The target is a transcriptional regulator of the ArsR family from an unclassified Marinobacter, and the chain shown may be one domain of a longer protein. ArsR proteins are bacterial regulators that bind DNA. The binder is a nanobody, a single antibody domain that recognizes its target mainly through three loops, CDR1, CDR2 and CDR3. Residue numbers simply count along each chain and follow no antibody numbering scheme.

Target sequence: MKKEAPAATAKRLRKYITPRHRRLIVALLIGPLPRETADRVAGASNSPHYIRDLRDKFHLNIYTERVERIDRDGHSTRPGIYHLQADSRELAELLISSALPDWPTPDDDTRG

Starting nanobody sequence: EVQLVESGGGLVQAGGSLRLSCVASGITVSRSLLAWYRQPPGNERDWVATIYRGYIDYADSVKGRFTVSRDNAKNTLYLQMNSLEPEDTATYYCWDFKNDIWGQGTLVTVSS

This is the structural model for those sequences.
Amino acid sequence: MKKEAPAATAKRLRKYITPRHRRLIVALLIGPLPRETADRVAGASNSPHYIRDLRDKFHLNIYTERVERIDRDGHSTRPGIYHLQADSRELAELLISSALPDWPTPDDDTRG
Amino acid sequence: EVQLVESGGGLVQAGGSLRLSCVASGITVSRSLLAWYRQPPGNERDWVATIYRGYIDYADSVKGRFTVSRDNAKNTLYLQMNSLEPEDTATYYCWDFKNDIWGQGTLVTVSS
Repeated sequence: MKKEAPAATAKRLRKYITPRHRRLIVALLIGPLPRETADRVAGASNSPHYIRDLRDKFHLNIYTERVERIDRDGHSTRPGIYHLQADSRELAELLISSALPDWPTPDDDTRG
Repeated sequence: EVQLVESGGGLVQAGGSLRLSCVASGITVSRSLLAWYRQPPGNERDWVATIYRGYIDYADSVKGRFTVSRDNAKNTLYLQMNSLEPEDTATYYCWDFKNDIWGQGTLVTVSS
């Protein structure tokens, strides 16, 4: 496996990106993505399948933060929050670049 | 306070057209990931279209018939719906990803 450069990886894998994968990548590039929000972004209740694809098929490093919370029924378990790791940002941007010609740089999102 | 207000729904015959509006306050439409969803009577909310900067994506069932656009001066998102079919009958909602906020919805009824 190897240490293929992100541009070469994206070129090889971009043809396998579906619209649901692309929407999830865009959301992950914008910020942390709670699992419930990921379902809305994907347009389906099966967003974890697409997150697994992004990890396994598209080689994106996505960390799941687990935050214990009390839900409306008093249970203490909650779905996680997905975080695209910094070392995968370039690959993620390249996977969607033909669909987002005006994609903002990271500094654009920090303005007020 | 972030607020989204949809309007423009109504009763239309099959084959007709409607334009829905979503007026936003508290966010800047040109910099936001926004989406249209619809909820047919008795069914779950389904994804219709997403826009983020120059990126626009549509559900297969509406592609070619529906068009998303923005008027940045009015801070408004639009959904132009052409060639309407009875299966398009639903309450239509706009959604802001960053704040996870929905509008109240606008009902579209397409009669045969």

The site on the target combines a greasy patch with positive charge. V26, A27, I30, L33 and V41 offer nonpolar surface, L100, W103 and P104 extend it, and the arginines R22, R23 and R40 lie among them. The starting nanobody meets the patch with L33 from CDR1, Y52 and Y55 from CDR2, and W95 and F97 from CDR3. Its D57 and D100 form salt bridges, pairings of opposite charges, with the target's R22 and R40. Framework residues Y37, W47 and W102 add contacts with R40 and R23.

Every structure and every binding effect described here is computed; none has been measured.

## Design 1: F97→L

Residue 97 sits in CDR3. In the starting nanobody, F97 lies against the target's A27, I30, L33, T37 and V41, a broad nonpolar contact. The change swaps its aromatic ring for a smaller, branched aliphatic side chain.

This design is expected to be a stronger binder than the start, and L97 is carried forward. Yet L97 keeps only the contact with A27. The contacts do not explain the gain: by touch alone, the design appears to lose ground.

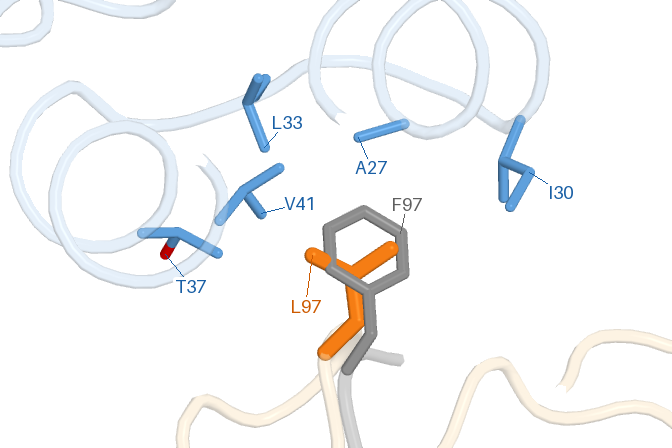
F97→L, with the old side chain in gray, the new one in orange and the target's A27, I30, L33, T37 and V41 in blue. In every panel, a dashed line is a polar contact in that particular model; the text counts only contacts that most of the models share.

## Design 2: R53→N/W95→F/L97→N

Three changes arrive together. In CDR2, R53 rests against the target's P104 and becomes a shorter, uncharged asparagine. In CDR3, W95 covers T37, R40 and V41 and becomes phenylalanine, while L97, which touches A27, becomes asparagine.

The calculation strongly disfavors the combination, and the best design so far stays in place. No reliable placement emerges, so the new contacts cannot be read. Putting polar asparagine at a nonpolar contact may contribute, but the three effects cannot be separated.

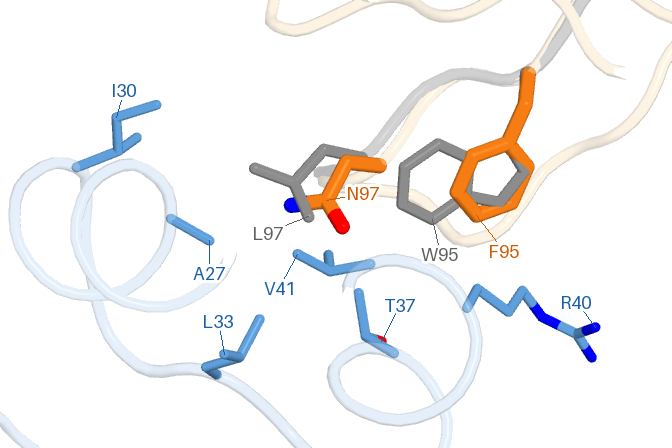
W95→F and L97→N, laid onto the earlier design's pose, with the target's A27, I30, L33, T37, R40 and V41.

## Design 3: R31→T/L97→Y/D100→E

R31, in CDR1, has no steady contact with the target in the best design so far; here it becomes threonine. L97 touches A27 and becomes tyrosine. D100, in CDR3, lies against R40 and pairs with its charge; glutamate keeps the negative charge on a longer side chain.

Together these changes are expected to make a much weaker binder, and none is kept. The predicted arrangement is too uncertain to show what the new residues touch, and nothing in it says which change is responsible.

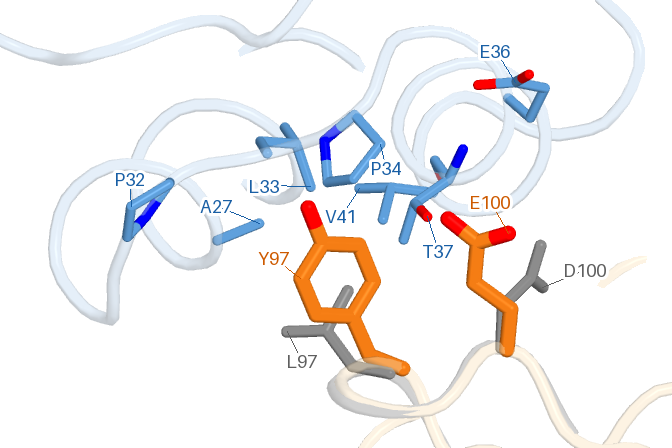
L97→Y and D100→E, laid onto the earlier design's pose, with the target's A27, P32, L33, P34, E36, T37 and V41.

## Design 4: D100→S

This change tests D100 alone. The aspartate holds a salt bridge with the target's R40 and also rests against it. Serine is still polar but carries no charge.

The design is expected to be a weaker binder than the best so far, which remains unchanged. S100 still reaches R40 through a hydrogen bond, but the salt bridge is gone. The likely reason is that a neutral partner satisfies the arginine less well than a negative one.

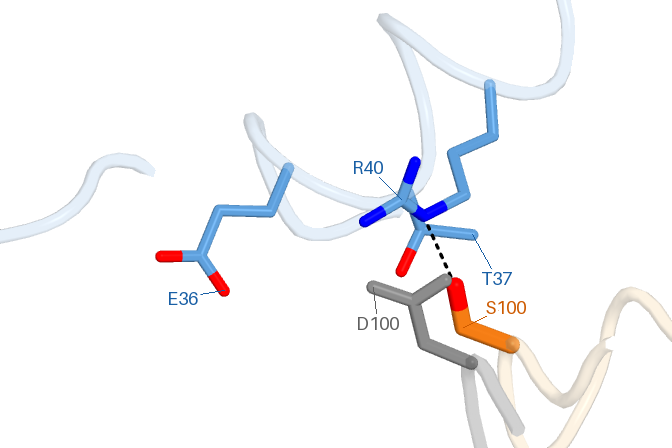
D100→S, with the target's E36, T37 and R40.

## Design 5: D100→E

The same aspartate now becomes glutamate, with no other change. The question is whether the contact with R40 depends on the exact length of the acid or mainly on its charge.

The calculation scores the two as near equals, so D100 stays in the best design so far. E100 keeps the salt bridge with R40 and gains a hydrogen bond and close contact with T37, while W102 of the nanobody loses its contact with R40. Retained charge probably accounts for the even result.

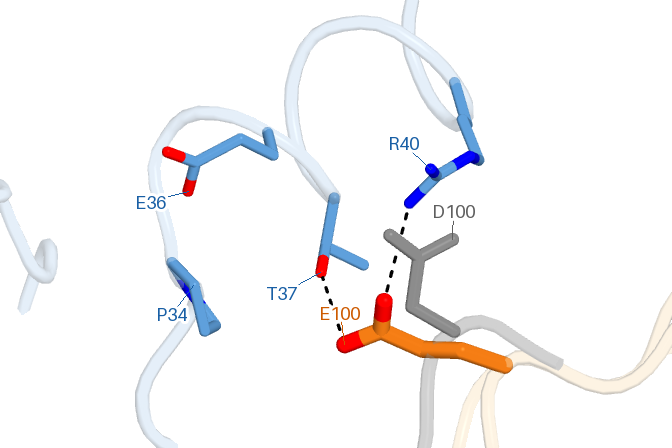
D100→E, with the target's P34, E36, T37 and R40.

## Design 6: W95→E

W95 is the large aromatic residue of CDR3 that covers the target's T37, R40 and V41. Glutamate is smaller and negatively charged, so it could in principle attract R40, but it offers no aromatic surface.

This design is predicted to be a far weaker binder, and W95 remains. No dependable set of contacts comes out for E95. A plausible reading is that possible attraction to R40 does not make up for the lost aromatic bulk.

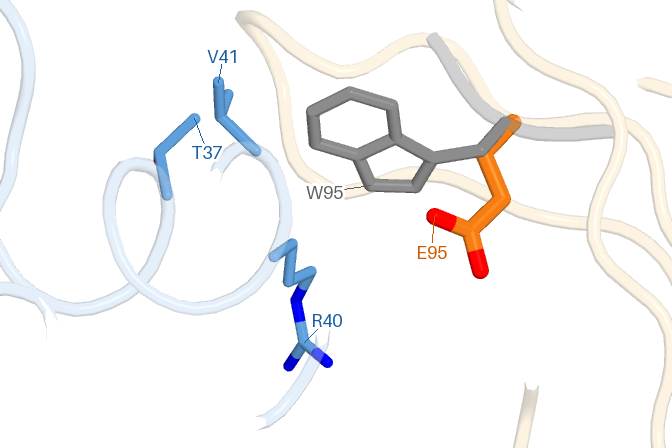
W95→E, laid onto the earlier design's pose, with the target's T37, R40 and V41.

## Design 7: R31→L/R53→Y/Y55→K

R31 has no steady contact, R53 rests against the target's P104, and Y55, in CDR2, lies against V26 and L100. The changes put leucine at 31, tyrosine at 53 and lysine at 55.

The trio is heavily disfavored by the calculation, and the best design so far carries on as before. The modelled complex is too uncertain for its contacts to be trusted. Lysine brings a positive charge to a spot that had met nonpolar V26 and L100, which may hurt, though the other two changes could matter as much.

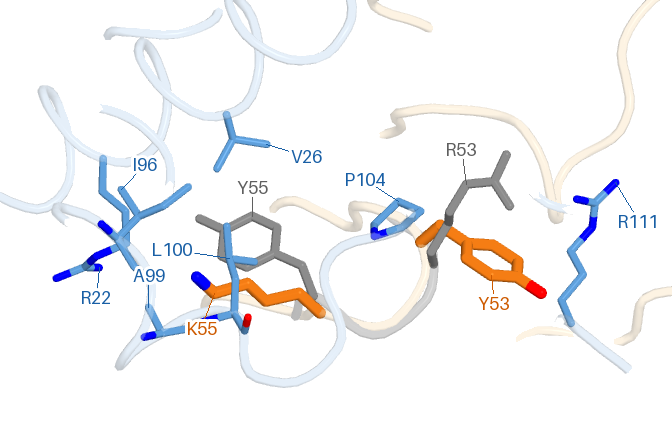
R53→Y and Y55→K, laid onto the earlier design's pose, with the target's R22, V26, I96, A99, L100, P104 and R111.

## Design 8: T50→Y

T50 is a small CDR2 residue that makes only slight contact with the target's R23. Tyrosine is much larger and could cover more of that arginine.

Even so, the design is expected to be a weaker binder, and T50 is retained. Y50 does lie against R23, and elsewhere Y37 gains contact with R40 while D57 gains a salt bridge with R23. D100, however, no longer rests against R40. The added bulk may cost more than the extra contacts return.

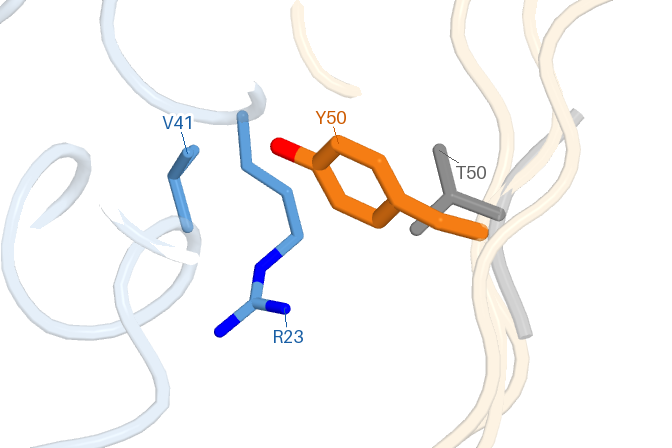
T50→Y, with the target's R23 and V41.

## Design 9: R31→K

R31 in CDR1 makes no steady contact in the best design so far. Lysine keeps the positive charge on a differently shaped side chain.

Predicted binding is essentially level, so R31 is not replaced. K31 now touches the target's D109, a residue of opposite charge, but that new contact brings no clear benefit. The position seems to be at the edge of the interface, where such a swap matters little.

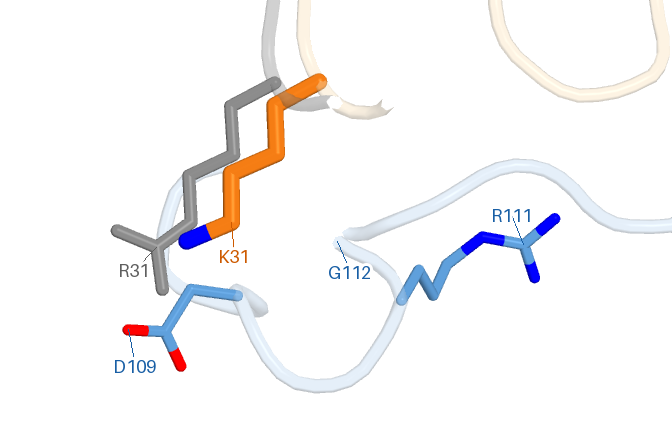
R31→K, with the target's D109, R111 and G112.

## Design 10: L33→I

L33, in CDR1, lies against the target's V26 and I30. Isoleucine contains the same atoms and is just as greasy, but it branches closer to the backbone.

Despite this modest difference, the design is expected to be a much weaker binder, and L33 is kept. The model gives no firm placement for I33, so its contacts are unknown. Since polarity is unchanged, side-chain shape is the likeliest cause.

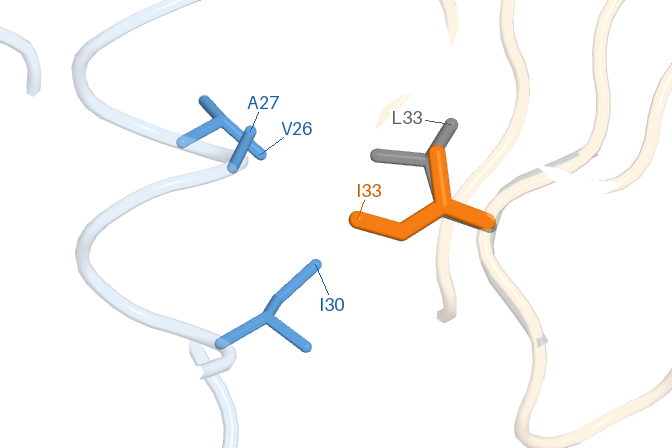
L33→I, laid onto the earlier design's pose, with the target's V26, A27 and I30.

## Design 11: Y55→F

Y55 rests on the target's V26 and L100. Phenylalanine keeps the ring and removes only the hydroxyl group, which makes this a direct test of that group.

The calculation finds little to choose between them, and Y55 stays. F55 touches R22 and V26, L100 drops out of its contacts, and W102 loses its contact with R40. The hydroxyl therefore appears dispensable here.

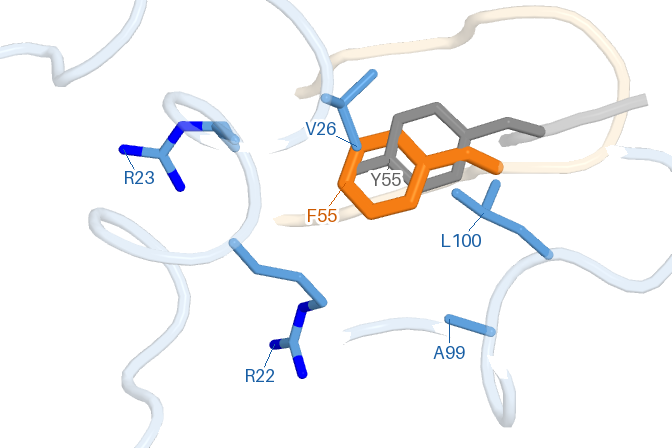
Y55→F, with the target's R22, R23, V26, A99 and L100.

## Design 12: W95→Y

W95 again covers T37, R40 and V41 on the target. Tyrosine is aromatic too, but smaller, and it ends in a polar hydroxyl.

The change is strongly disfavored by the calculation, so tryptophan holds its place. The position of Y95 is not predicted with enough certainty to list its contacts. Aromatic character alone does not seem sufficient; the full size of tryptophan probably matters.

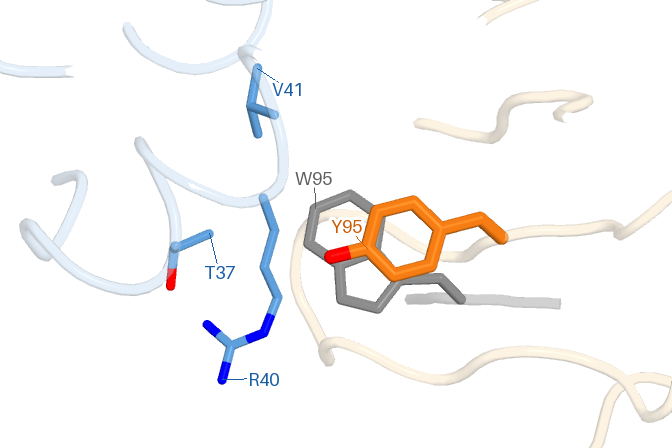
W95→Y, with the target's T37, R40 and V41.

## Design 13: Y52→R

Y52, in CDR2, has a wide contact with the target's V26, I30, W103 and P104. Arginine is long enough to reach across a similar area, but it carries a positive charge.

This design is expected to be a far weaker binder, and Y52 is kept. No trustworthy contacts can be assigned to R52. A charged group is likely a poor match for a surface made mostly of nonpolar side chains.

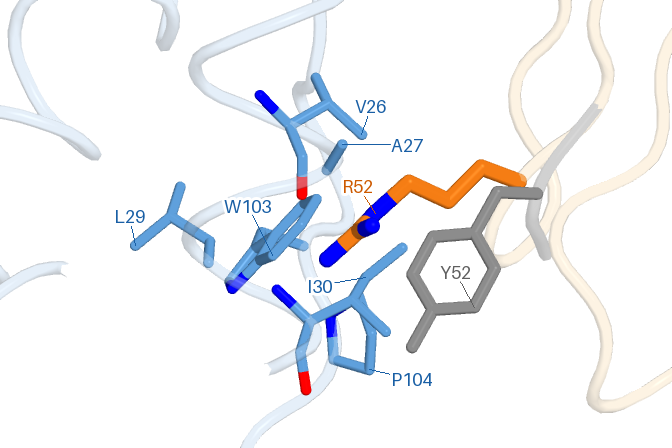
Y52→R, laid onto the earlier design's pose, with the target's V26, A27, L29, I30, W103 and P104.

## Design 14: W95→D

Here W95, with its contacts to T37, R40 and V41, gives way to aspartate, a short acid that might pair with the target's R40.

The pairing does form in the model, yet the design is predicted to bind far more weakly, and W95 stays. The nanobody shifts on the target: its L33 gains contact with A27 while L97 loses it. One salt bridge apparently cannot replace the broad aromatic contact.

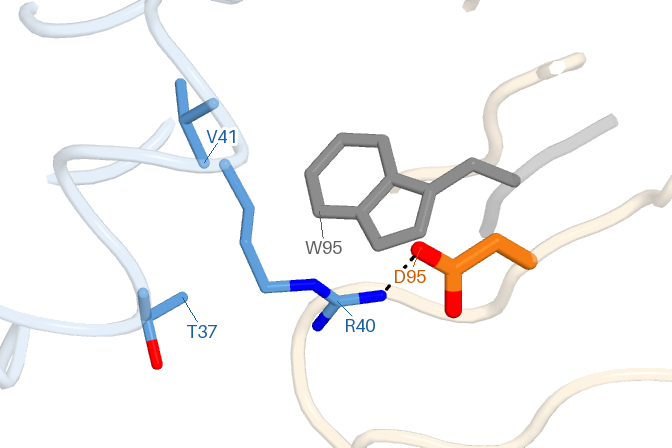
W95→D, with the target's T37, R40 and V41.

## Design 15: Y55→V/D57→H/D100→E

Y55 rests on the target's V26 and L100, D57 in CDR2 forms a salt bridge with R22, and D100 pairs with R40. They become valine, histidine and glutamate.

The combination is expected to be a much weaker binder, and all three original residues remain. Its predicted contacts are too uncertain to interpret. D100→E alone is nearly neutral, so suspicion falls on the other two or on the combination; histidine lacks the negative charge that paired with R22.

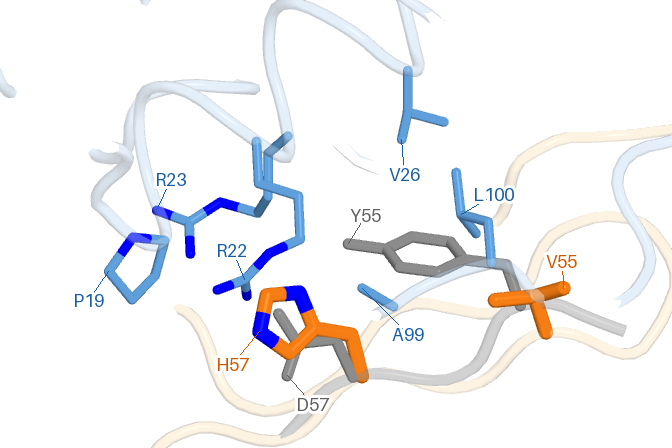
Y55→V and D57→H, laid onto the earlier design's pose, with the target's P19, R22, R23, V26, A99 and L100.

## Design 16: R53→N/Y55→M/L97→P

R53 touches the target's P104, Y55 touches V26 and L100, and L97 touches A27. The replacements are asparagine, methionine and proline.

The calculation rates this design far below the best so far, which is left as it was. Where the new side chains settle is unclear. Proline restricts the backbone and could disturb CDR3, but this design cannot separate its effect from the other two.

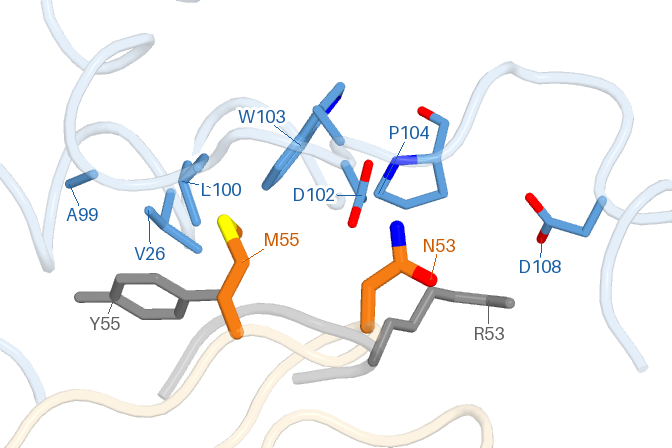
R53→N and Y55→M, laid onto the earlier design's pose, with the target's V26, A99, L100, D102, W103, P104 and D108.

## Design 17: R31→T/Y55→M/L97→Y

R31 has no steady contact, Y55 meets the target's V26 and L100, and L97 touches only A27. They become threonine, methionine and tyrosine.

This design is expected to be a stronger binder than the best so far, and all three changes are carried forward. T31 still makes no steady contact. M55 touches R23, V26 and L100. Y97 lies against A27, I30, L33, T37 and V41, and hydrogen-bonds to the backbone of A27. The nanobody also shifts: W47 gains G43, T50 gains R23 and Y52 gains L100, while D57 loses its salt bridge with R22 and D100 no longer rests against R40. The wider contact of Y97 is a likely contributor, but the three changes were not tested separately.

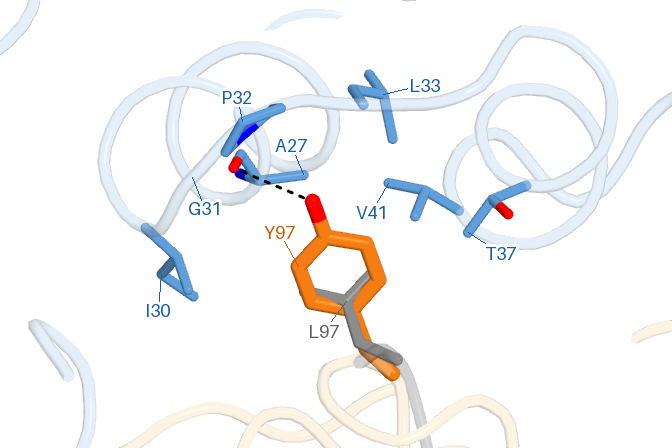
L97→Y, with the target's A27, I30, G31, P32, L33, T37 and V41.

## The final design

The last design is the best overall. It differs from the starting nanobody at R31→T, Y55→M and F97→Y, and is predicted to be a much stronger binder than the start, with moderate confidence in its modelled interface.

Final nanobody sequence: EVQLVESGGGLVQAGGSLRLSCVASGITVSTSLLAWYRQPPGNERDWVATIYRGMIDYADSVKGRFTVSRDNAKNTLYLQMNSLEPEDTATYYCWDYKNDIWGQGTLVTVSS

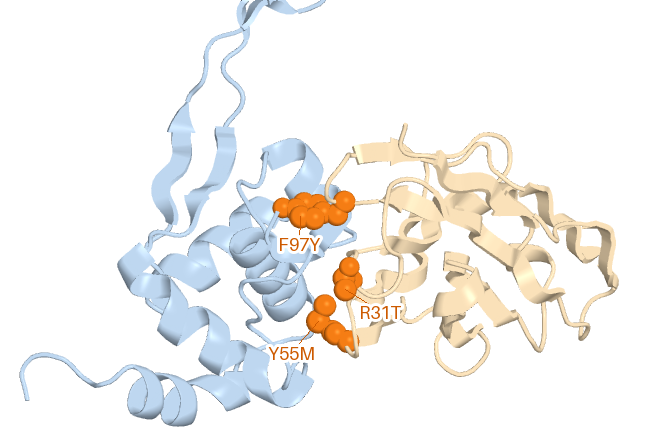
The whole final complex, with the target in pale blue, the nanobody in pale orange and the side chains that differ from the start as orange spheres.

## What this target wants from a binder

The predictions favor a nonpolar, largely aromatic core with negative charges placed to meet the target's arginines. W95 is the clearest requirement. Tyrosine, glutamate and aspartate each fail there alone, and phenylalanine fails in a combination, so the position calls for tryptophan's full bulk over T37, R40 and V41. L33 also looks exacting, since even isoleucine is strongly disfavored. Y52 suits the nonpolar surface around V26, I30 and W103, where arginine does not.

Position 97 favors a nonpolar or aromatic side chain facing A27 and its neighbors. Leucine improves on phenylalanine, and tyrosine appears in the best design, though also in a failed combination. Asparagine and proline occur only in failed combinations, so they are doubtful rather than excluded. Position 55 accepts phenylalanine, and methionine can work in the right company; lysine and valine remain unproven because they were never tested alone.

At position 100, a negative charge facing R40 is favored: glutamate matches aspartate, while serine falls behind. D57 is worth keeping as well, since it pairs with R22 at the start and R23 in the final design, although its only replacement, histidine, came with other changes. T50 is best left small, as tyrosine weakens predicted binding.

Position 31 is more forgiving, with lysine neutral and threonine present in the best design. Changes at R53 appear only in failed combinations, so its own role is unresolved. The main things to avoid are shrinking W95, placing positive charge at Y52, and giving up the acid that faces R40.